Side-chain swaps in an antibody Fv modelled against a TusA family sulfurtransferase

The target is a sulfurtransferase of the TusA family from Maribrevibacterium harenarium, possibly a single domain of that protein. The site centres on an acidic loop near its N-terminus and the strand that follows.

Target sequence: MVMLQTELEYDLLVDAREDRCPMPLLKAKLALAKCQPGQIICLMATDEGSLQDVPRYLDMVSHRLLEQAMVEDCCYFLIEKGVA

Starting Fv sequences: VH: DVQLQESGPSLVKPSQTLSLTCSVTGDSVSSRGWSWIRKFPGNRLEYMGYVFKSGRTKYNPSLKSRISITRDTSKNQYYLDLNSVTTEDTATYYCANRRPQYWGQGTLVTVSA VL: DIVLTQSPATLSVTPGNSVSLSCRASQSVDDAVHWYQQKSHESPRLLIKAASTRDSGIPSRFSGSGSGTDFTLSINSVETEDFGMYFCQQYYMVPFTFGGGTKLEIK

Predicted structure:
């Protein structure tokens, strides 16, 4: 719900809680394309596939996963826009 | 039961720095993020900025480096400094948590020669 | 910055009647909108979280709806203690922004 954002350090919230793979990752990619380096998105997802897909993608790009946690069946990811 | 209380001057002259203190009780100032919000005459609210649990800060770009938010864990307080004030900075200033949900009572600061 | 436009600016209502307050965002903010009530000489009070979830202790006559750009706060059977200012706030993108407010007053 909303409790994920109370203490999270983000510039842009990306709500993919009602989406299934691959949409959470696609929404994250689109949001990061709009960010400046150093800006942080908070991706919220419930899809089980996203738990693996998002970290796997981040291993292949310059963006950084700062934090990943599960709260009330919602997984959140704090992702910092990197420099290419 | 988190409680927040603003303190500081009620009158500041133009070009000076407005400095306010928020005293936090019922929680540690280092255990969560905190913010400053102000309400102008005419009821417009502005989210000024916040300090995260980590100590890192984010400020509203409209304040253009005039703003600084700091904290002191030994006093359990966090602070607002707003530099180079003008009469347009006259507002009621609130400390709050980040959402916000917990608010101080607010303190009116008038900027006037 | 995301601009939230609230309408009407002032809403006059007789106690017992129901009202709806509008908040429109300049771009989609998904459901990342909170609603606040502020009475004279008081701090704002959180009413509705995430467009539709009542905060703890908020009477059931308050409800919220909407997503994307259009949001509504509804008050069924307005009571005398409900008069005051109402603000929406987005937390989708920094800087967080508030709407200009709607004043709910006795008719």
């Amino acid at each position: 719900m909303v409790m994920l954002q109370t203490e999270l350090e983000y510039d842009l919230l990306v709500d993919a809680r009602e989406d299934r793979c691959p949409m959470p990752l696609l929404k994250a990619k689109l949001a990061l394309a709009k960010c400046q380096p150093g800006q942080i998105i908070c991706l919220m997802a419930t899809d089980e596939g996203s738990l693996q897909d998002v970290p796997r993608y981040l291993d292949m790009v310059s963006h950084r996963l700062l934090e990943q946690a599960m709260v009330e069946d919602c997984c959140y990811f704090l992702i910092e826009k990197g420099v290419a | 039961d988190v409680q927040l209380q603003e303190s500081g001057p009620s009158l500041v002259k133009p070009s000076q720095t407005l400095s306010l203190t928020c005293s936090v009780t019922g929680d540690s100032v280092s255990s969560r993020g905190w913010s400053w919000i102000r309400k102008f005459p005419g009821n417009r609210l502005e989210y000024m900025g916040y300090v995260f649990k980590s100590g890192r800060t984010k400020y509203n770009p409209s304040l253009k480096s005039r703003i600084s938010i700091t904290r002191d864990t030994s006093k359990n307080q966090y602070y607002l400094d707003l530099n180079s004030v003008t009469t347009e900075d006259t507002a009621t200033y609130y400390c709050a948590n980040r959402r916000p949900q917990y608010w101080g009572q607010g303190t009116l600061v008038t900027v006037s020669a | 910055d995301i601009v939230l436009t609230q309408s009407p600016a002032t809403l006059s209502v007789t106690p017992g009647n129901s009202v709806s307050l509008s908040c429109r965002a300049s771009q989609s903010v998904d459901d990342a909108v909170h609603w606040y009530q502020q009475k004279s000489h008081e701090s704002p009070r959180l009413l509705i979280k995430a467009a539709s979830t009542r905060d703890s202790g908020i009477p059931s006559r308050f409800s919220g709806s909407g997503s994307g750009t259009d949001f509504t706060l509804s008050i069924n059977s307005v009571e005398t203690e409900d008069f005051g200012m109402y603000f929406c706030q987005q937390y989708y993108m920094v800087p967080f922004t508030f709407g200009g407010g709607t004043k709910l007053e006795i008719k």

Residues are numbered sequentially along each chain shown. All structures and outcomes are computed rather than measured, so each statement about binding is a prediction from a scored model of the interface.

In the starting model, the heavy chain faces target Glu7 and Glu9, while the light-chain CDR3 runs alongside target Tyr10 to Leu13. Each mutant is made from and compared with the reference, the best design so far, which is initially the starting Fv.

(1) The swap is light-chain tyrosine 92 to histidine, in CDR3. The tyrosine lies against target Leu12 and Leu13 and shares a backbone hydrogen bond with the latter. Predicted affinity rises, and the mutant becomes the reference. Histidine gives up the packing on Leu13 but keeps the other contacts and adds a second hydrogen bond to that residue's backbone, which probably accounts for the gain.

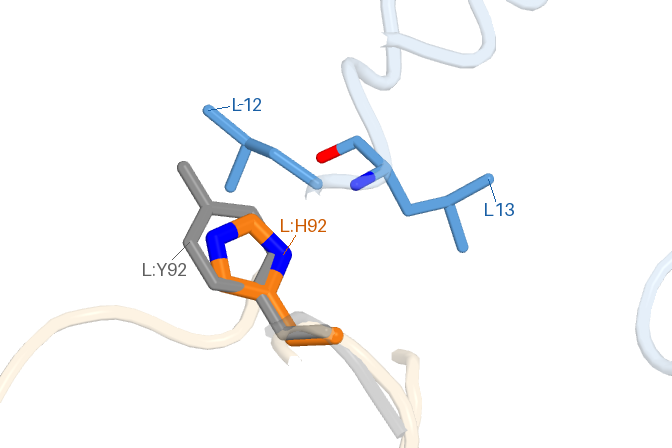
Light-chain tyrosine 92 to histidine, with the old side chain in gray, the new one in orange and target Leu12 and Leu13 in blue. These views use one predicted model apiece and draw its polar contacts as dashes; the discussion ignores those that don't recur across predictions.

(2) This mutant changes light-chain valine 94 to asparagine. The CDR3 valine rests on target Asp11, and their backbones are hydrogen-bonded. Predicted binding is weaker, so the reference stands. Asparagine retains both contacts and adds a bond to the backbone of target Tyr10, which may not repay the cost of removing water from its polar amide.

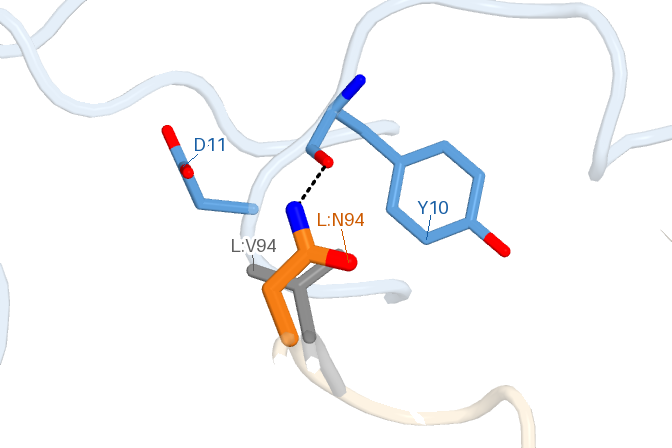
Light-chain valine 94 to asparagine, with target Tyr10 and Asp11.

(3) Two heavy-chain swaps are combined: lysine 58 to methionine in CDR2 and tyrosine 102 to leucine in CDR3. The lysine forms a salt bridge with target Asp11, while the tyrosine has no persistent target contact. The mutant comes out behind in the prediction. Methionine only grazes Asp11, which pairs with heavy-chain Arg56 instead, and contacts with target Val2, Met3 and Glu7 lapse. Losing the charge is a plausible cause, but neither swap is tested alone.

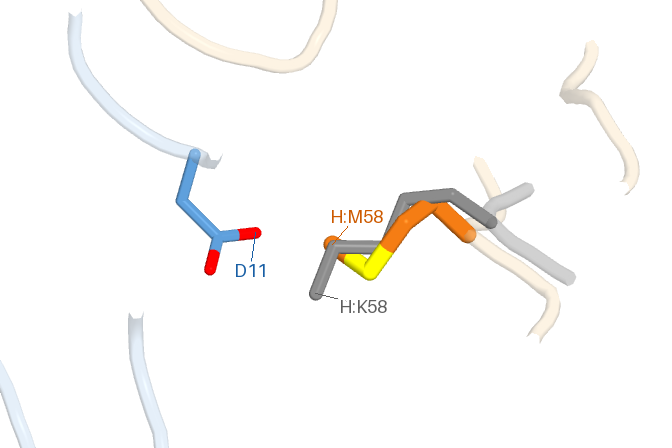
Heavy-chain lysine 58 to methionine, with target Asp11.

(4) In CDR3, the swap is heavy-chain arginine 98 to tyrosine. The arginine hydrogen-bonds to the backbone of target Thr6 and Leu8 and leans on Thr6. The change is predicted to destabilize the complex. Tyrosine lies against target Glu7, and contacts elsewhere with target Val2 and Met3 disappear. The new packing seems too little to replace the lost bonds.

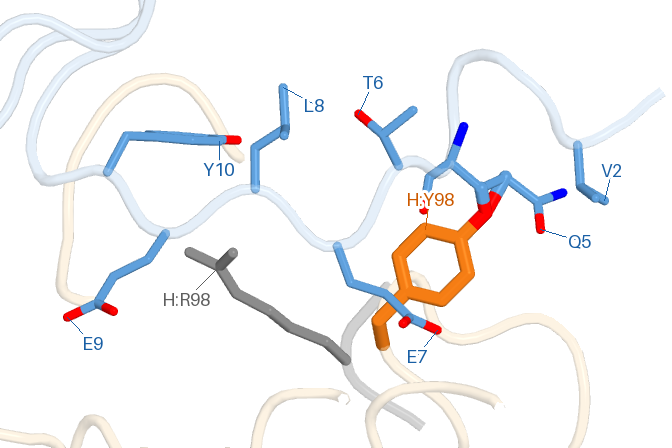
Heavy-chain arginine 98 to tyrosine, with target Val2 and Gln5 to Tyr10.

(5) Heavy-chain arginine 98 to tyrosine is now paired with light-chain histidine 92 to threonine. The arginine bonds to the target backbone at Thr6 and Leu8, and the histidine at Leu13. The pair is inferior by the score. Tyrosine merely brushes the loop, while threonine keeps the backbone pairing and touches Leu13 but lacks histidine's extra bond and its contact with target Leu12. Threonine evidently does not rescue the tyrosine swap.

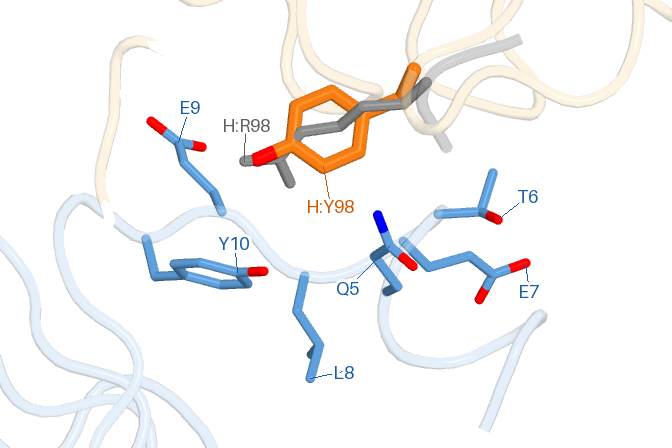
Heavy-chain arginine 98 to tyrosine, with target Gln5 to Tyr10.

(6) The swaps are heavy-chain phenylalanine 52 to aspartate in CDR2 and light-chain phenylalanine 96 to isoleucine in CDR3. The two rings contact target Glu9 and Tyr10, respectively. Predicted affinity falls sharply. The mutant cannot be placed reliably on the target, so its contacts are unknown. Repulsion between aspartate and Glu9 and the loss of two aromatic surfaces could both contribute.

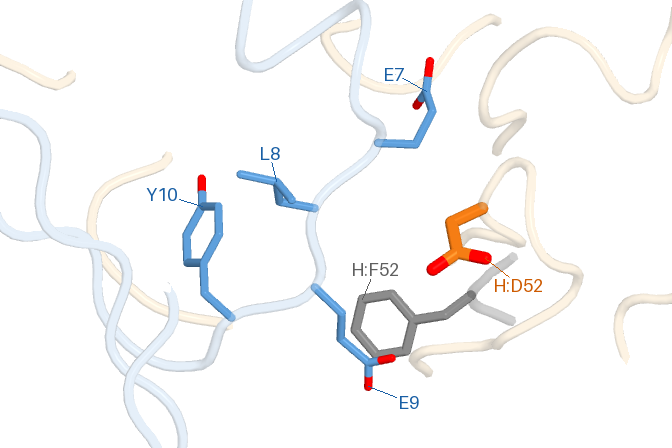
Heavy-chain phenylalanine 52 to aspartate, with target Glu7 to Tyr10.

(7) This mutant takes heavy-chain arginine 32 to lysine, in CDR1. In the reference, the arginine makes only glancing contact with target Glu7. Predicted binding is essentially unchanged, and arginine is retained. Lysine is just as loosely engaged, which may explain the tolerance, although the backbone bond from heavy-chain Gly33 to Glu7 is lost.

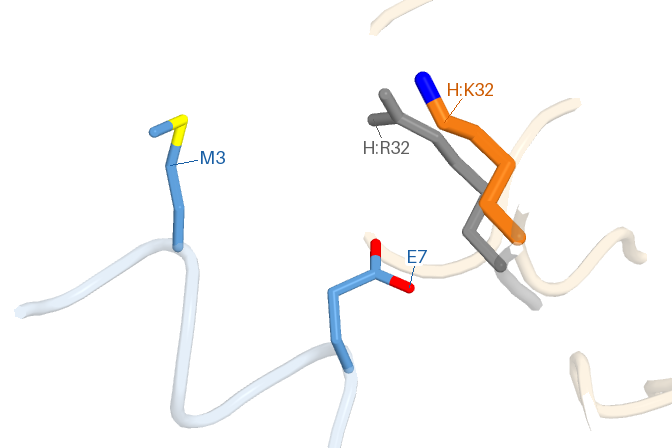
Heavy-chain arginine 32 to lysine, with target Met3 and Glu7.

(8) Both CDR1 loops change: heavy-chain glycine 33 to tyrosine and light-chain aspartate 30 to glutamate. The glycine backbone bonds to target Glu7, and the aspartate sits against the like-charged target Asp15. Predicted binding is far weaker. No dependable model of the complex emerges. A large ring may not fit in glycine's place, and glutamate preserves the unfavorable charge, but these effects cannot be separated.

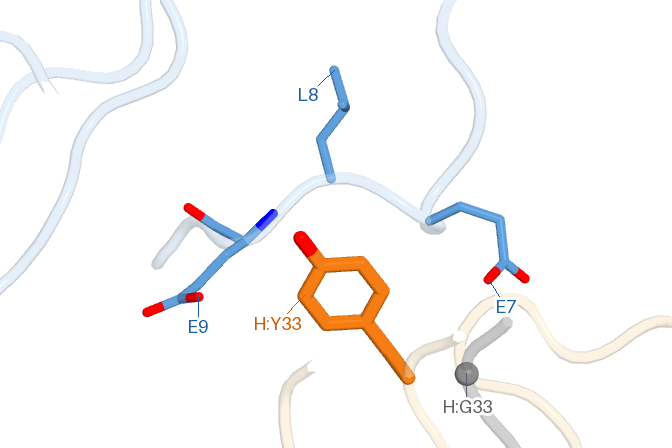
Heavy-chain glycine 33 to tyrosine, with target Glu7, Leu8 and Glu9.

(9) The swap is light-chain phenylalanine 96 to leucine, where the ring rests against target Tyr10. Predicted affinity falls. Leucine makes no lasting contact with the target, although heavy-chain Arg98 gains a bond to the Tyr10 backbone. The position appears to need the reach and flat face of a ring as well as hydrophobicity.

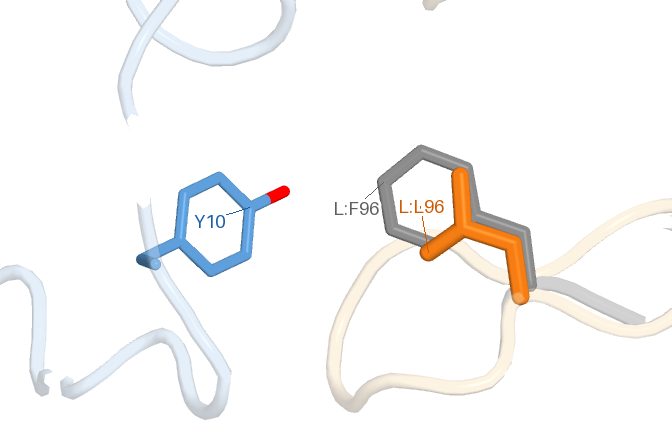
Light-chain phenylalanine 96 to leucine, with target Tyr10.

(10) Light-chain valine 94 to alanine revisits the residue that rests on target Asp11 and pairs with its backbone. The mutant is inferior to the reference by the score. Alanine keeps both interactions, so the contacts do not explain the result. Valine's branched side chain may bury more surface or better support an extended backbone.

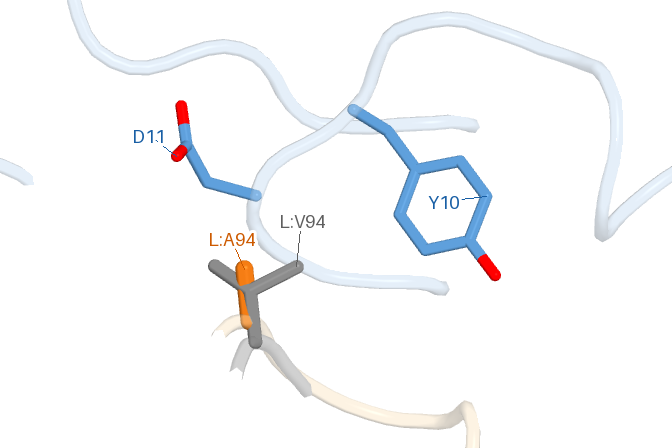
Light-chain valine 94 to alanine, with target Tyr10 and Asp11.

(11) This mutant changes heavy-chain phenylalanine 52 to tryptophan, at the ring that contacts target Glu9. It comes out about level in the prediction and is not carried forward. Tryptophan also lies against Glu9, while heavy-chain Arg99 loses touch with target Met3. Either aromatic side chain seems adequate, with no evident return on the extra size.

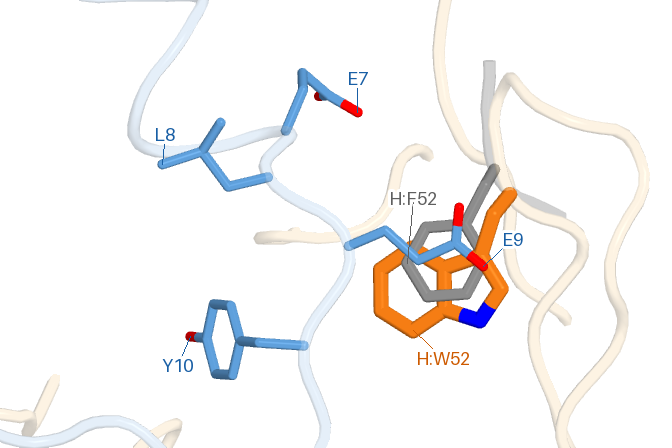
Heavy-chain phenylalanine 52 to tryptophan, with target Glu7 to Tyr10.

(12) The swap is light-chain methionine 93 to histidine, at a CDR3 position in contact with target Leu12. It is predicted to destabilize the complex greatly. The new histidine still meets Leu12, but light-chain His92 no longer does, and heavy-chain Arg99 parts from target Met3. A rigid, polar ring probably fits the leucine less well than flexible, nonpolar methionine and may disturb its neighbor.

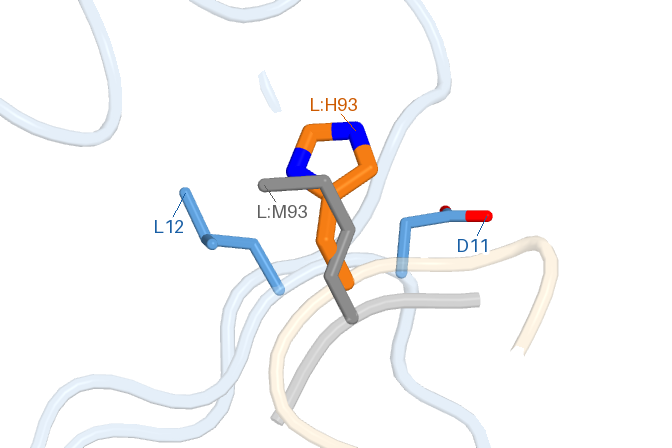
Light-chain methionine 93 to histidine, with target Asp11 and Leu12.

(13) Two light-chain swaps come together: alanine 32 to valine in CDR1 and histidine 92 to tyrosine, its starting identity. The alanine scarcely reaches target Leu13, while the histidine bonds to that residue's backbone and touches target Leu12. The mutant comes out far behind in the prediction. Its position on the target is too uncertain to assign contacts. Because it differs from the starting Fv only by the valine, crowding at light-chain position 32 likely adds to the cost of losing histidine.

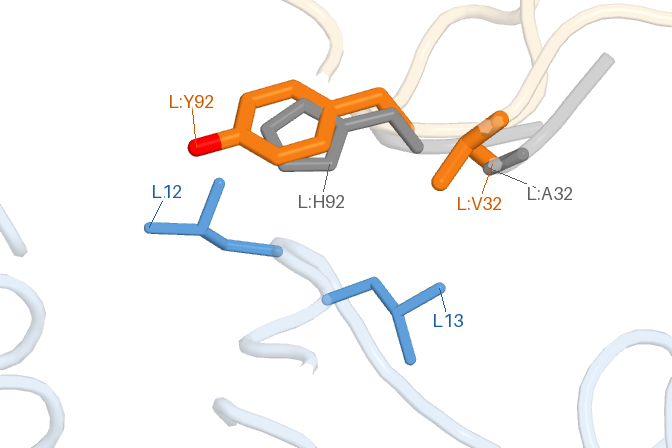
Light-chain histidine 92 to tyrosine and alanine 32 to valine, with target Leu12 and Leu13.

(14) In CDR3, the swap is light-chain tyrosine 91 to arginine. The tyrosine lies against target Leu13 and bonds through its backbone to target Tyr10. Predicted affinity falls steeply. Arginine keeps the bond but not the packing, and heavy-chain contacts with target Glu7 and Glu9 rearrange. A charged group is presumably a poor partner for leucine, even within an acidic site.

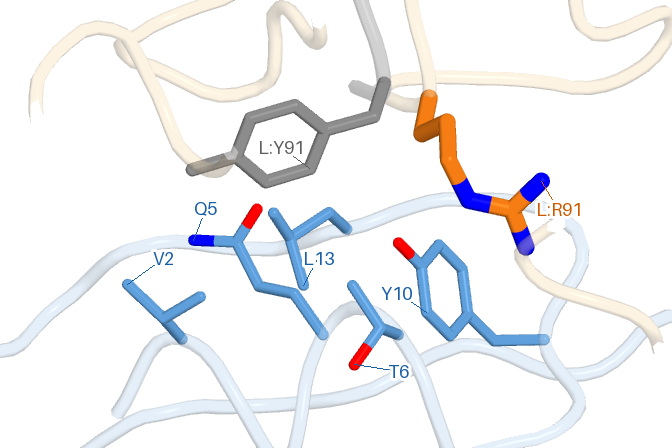
Light-chain tyrosine 91 to arginine, with target Val2, Gln5, Thr6, Tyr10 and Leu13.

(15) This mutant takes heavy-chain lysine 58 to arginine, at the salt bridge with target Asp11. Predicted binding is stronger, and the swap joins light-chain His92 in the reference. Arginine preserves the bridge and also packs against Asp11, while heavy-chain Arg98 and Arg99 gain bonds to the backbone of target Tyr10 and Met3, respectively. The broad guanidinium group likely offers more contact for the same charge.

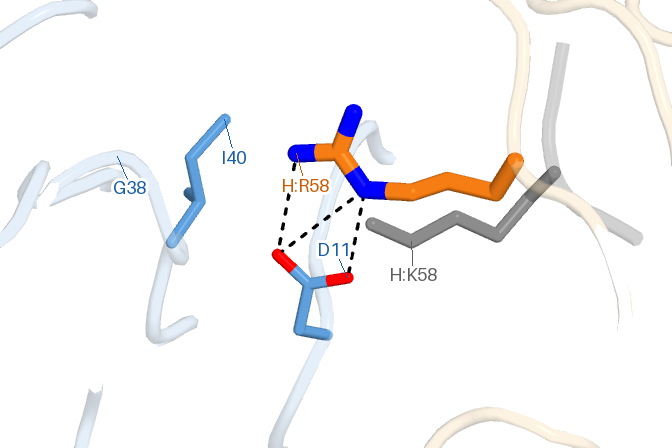
Heavy-chain lysine 58 to arginine, with target Asp11, Gly38 and Ile40.

(16) The swap is light-chain lysine 49 to alanine, at a framework position touching target Val2. Predicted affinity holds about steady, and the reference keeps lysine. Alanine hardly reaches Val2, and heavy-chain Arg99 loses its bond to target Met3, suggesting that these N-terminal contacts contribute little.

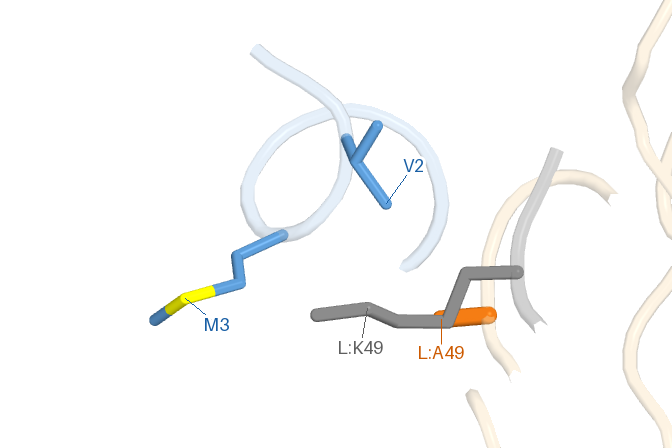
Light-chain lysine 49 to alanine, with target Val2 and Met3.

(17) Heavy-chain glycine 33 to arginine alters the residue whose backbone bonds to target Glu7. The mutant is far inferior by the score. The arginine engages target Thr6 instead, and heavy-chain Arg98 trades its bonds to target Leu8 and Tyr10 for contacts with Glu7. Together with mutant 8, this suggests that bulk here disrupts the fit against the target loop.

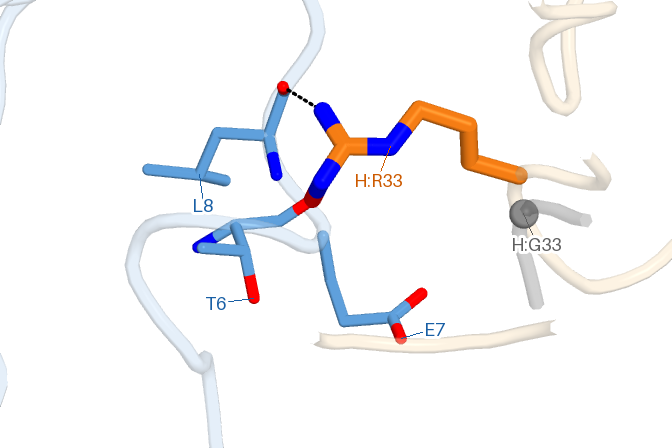
Heavy-chain glycine 33 to arginine, with target Thr6, Glu7 and Leu8.

(18) Two heavy-chain swaps are combined: lysine 53 to arginine in CDR2 and arginine 98 to phenylalanine in CDR3. The lysine only skims target Glu9, while the outgoing arginine bonds to the backbone of target Thr6, Leu8 and Tyr10. The pair is predicted to stabilize the complex and is carried forward. Heavy-chain Arg53 forms salt bridges with target Glu9 and Glu67, and heavy-chain Phe98 settles against Glu9 and Tyr10. Elsewhere in the heavy chain, Arg32 gains a bridge to target Glu7, Phe52 reaches target Ile40, and Gly33 bonds to Glu9 as Ser54 and Arg56 lose their bonds to it. The new charge pairs and packing plausibly outweigh the lost bonds, but neither swap can be credited alone.

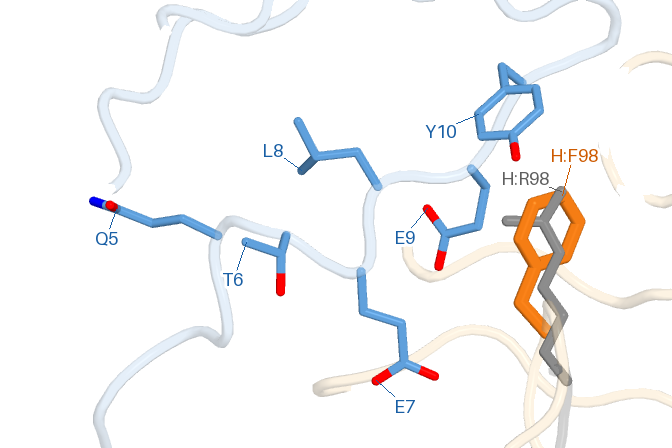
Heavy-chain arginine 98 to phenylalanine, with target Gln5 to Tyr10.

Mutant 18 is the best design overall, carrying light-chain His92 and heavy-chain Arg53, Arg58 and Phe98. Its predicted binding is far stronger than that of the starting Fv, and its interface is modelled with confidence.

Final Fv sequences: VH: DVQLQESGPSLVKPSQTLSLTCSVTGDSVSSRGWSWIRKFPGNRLEYMGYVFRSGRTRYNPSLKSRISITRDTSKNQYYLDLNSVTTEDTATYYCANFRPQYWGQGTLVTVSA VL: DIVLTQSPATLSVTPGNSVSLSCRASQSVDDAVHWYQQKSHESPRLLIKAASTRDSGIPSRFSGSGSGTDFTLSINSVETEDFGMYFCQQYHMVPFTFGGGTKLEIK

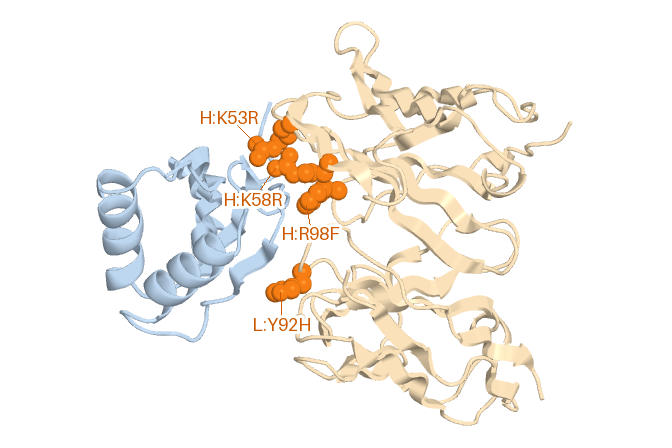
The whole final complex, with the target in pale blue, the binder in pale orange and the side chains that differ from the start as orange spheres.

Against this target, the predictions favor a light-chain CDR3 that hydrogen-bonds along target Tyr10 to Leu13 while covering the nonpolar side chains there. Light-chain Tyr91, Met93 and Phe96 supply aromatic or hydrophobic packing, His92 adds a bond to the target backbone, and Val94 is preferred to a smaller or polar residue. In the heavy chain, the favored design sets Arg32, Arg53, Arg56 and Arg58 against the target carboxylates of Glu7, Glu9, Asp11, Glu67 and Glu80. It also has an aromatic ring at heavy-chain position 52 and, at least alongside Arg53, phenylalanine at position 98.

The predictions argue against bulk at heavy-chain Gly33 and probably light-chain Ala32, charged or polar replacements for light-chain Tyr91 and Met93, and removal of the light-chain Phe96 ring. Tyrosine at heavy-chain position 98 is disfavored in both settings tried. Positive charge appears useful where it reaches a target carboxylate without crowding the loop or displacing hydrophobic packing.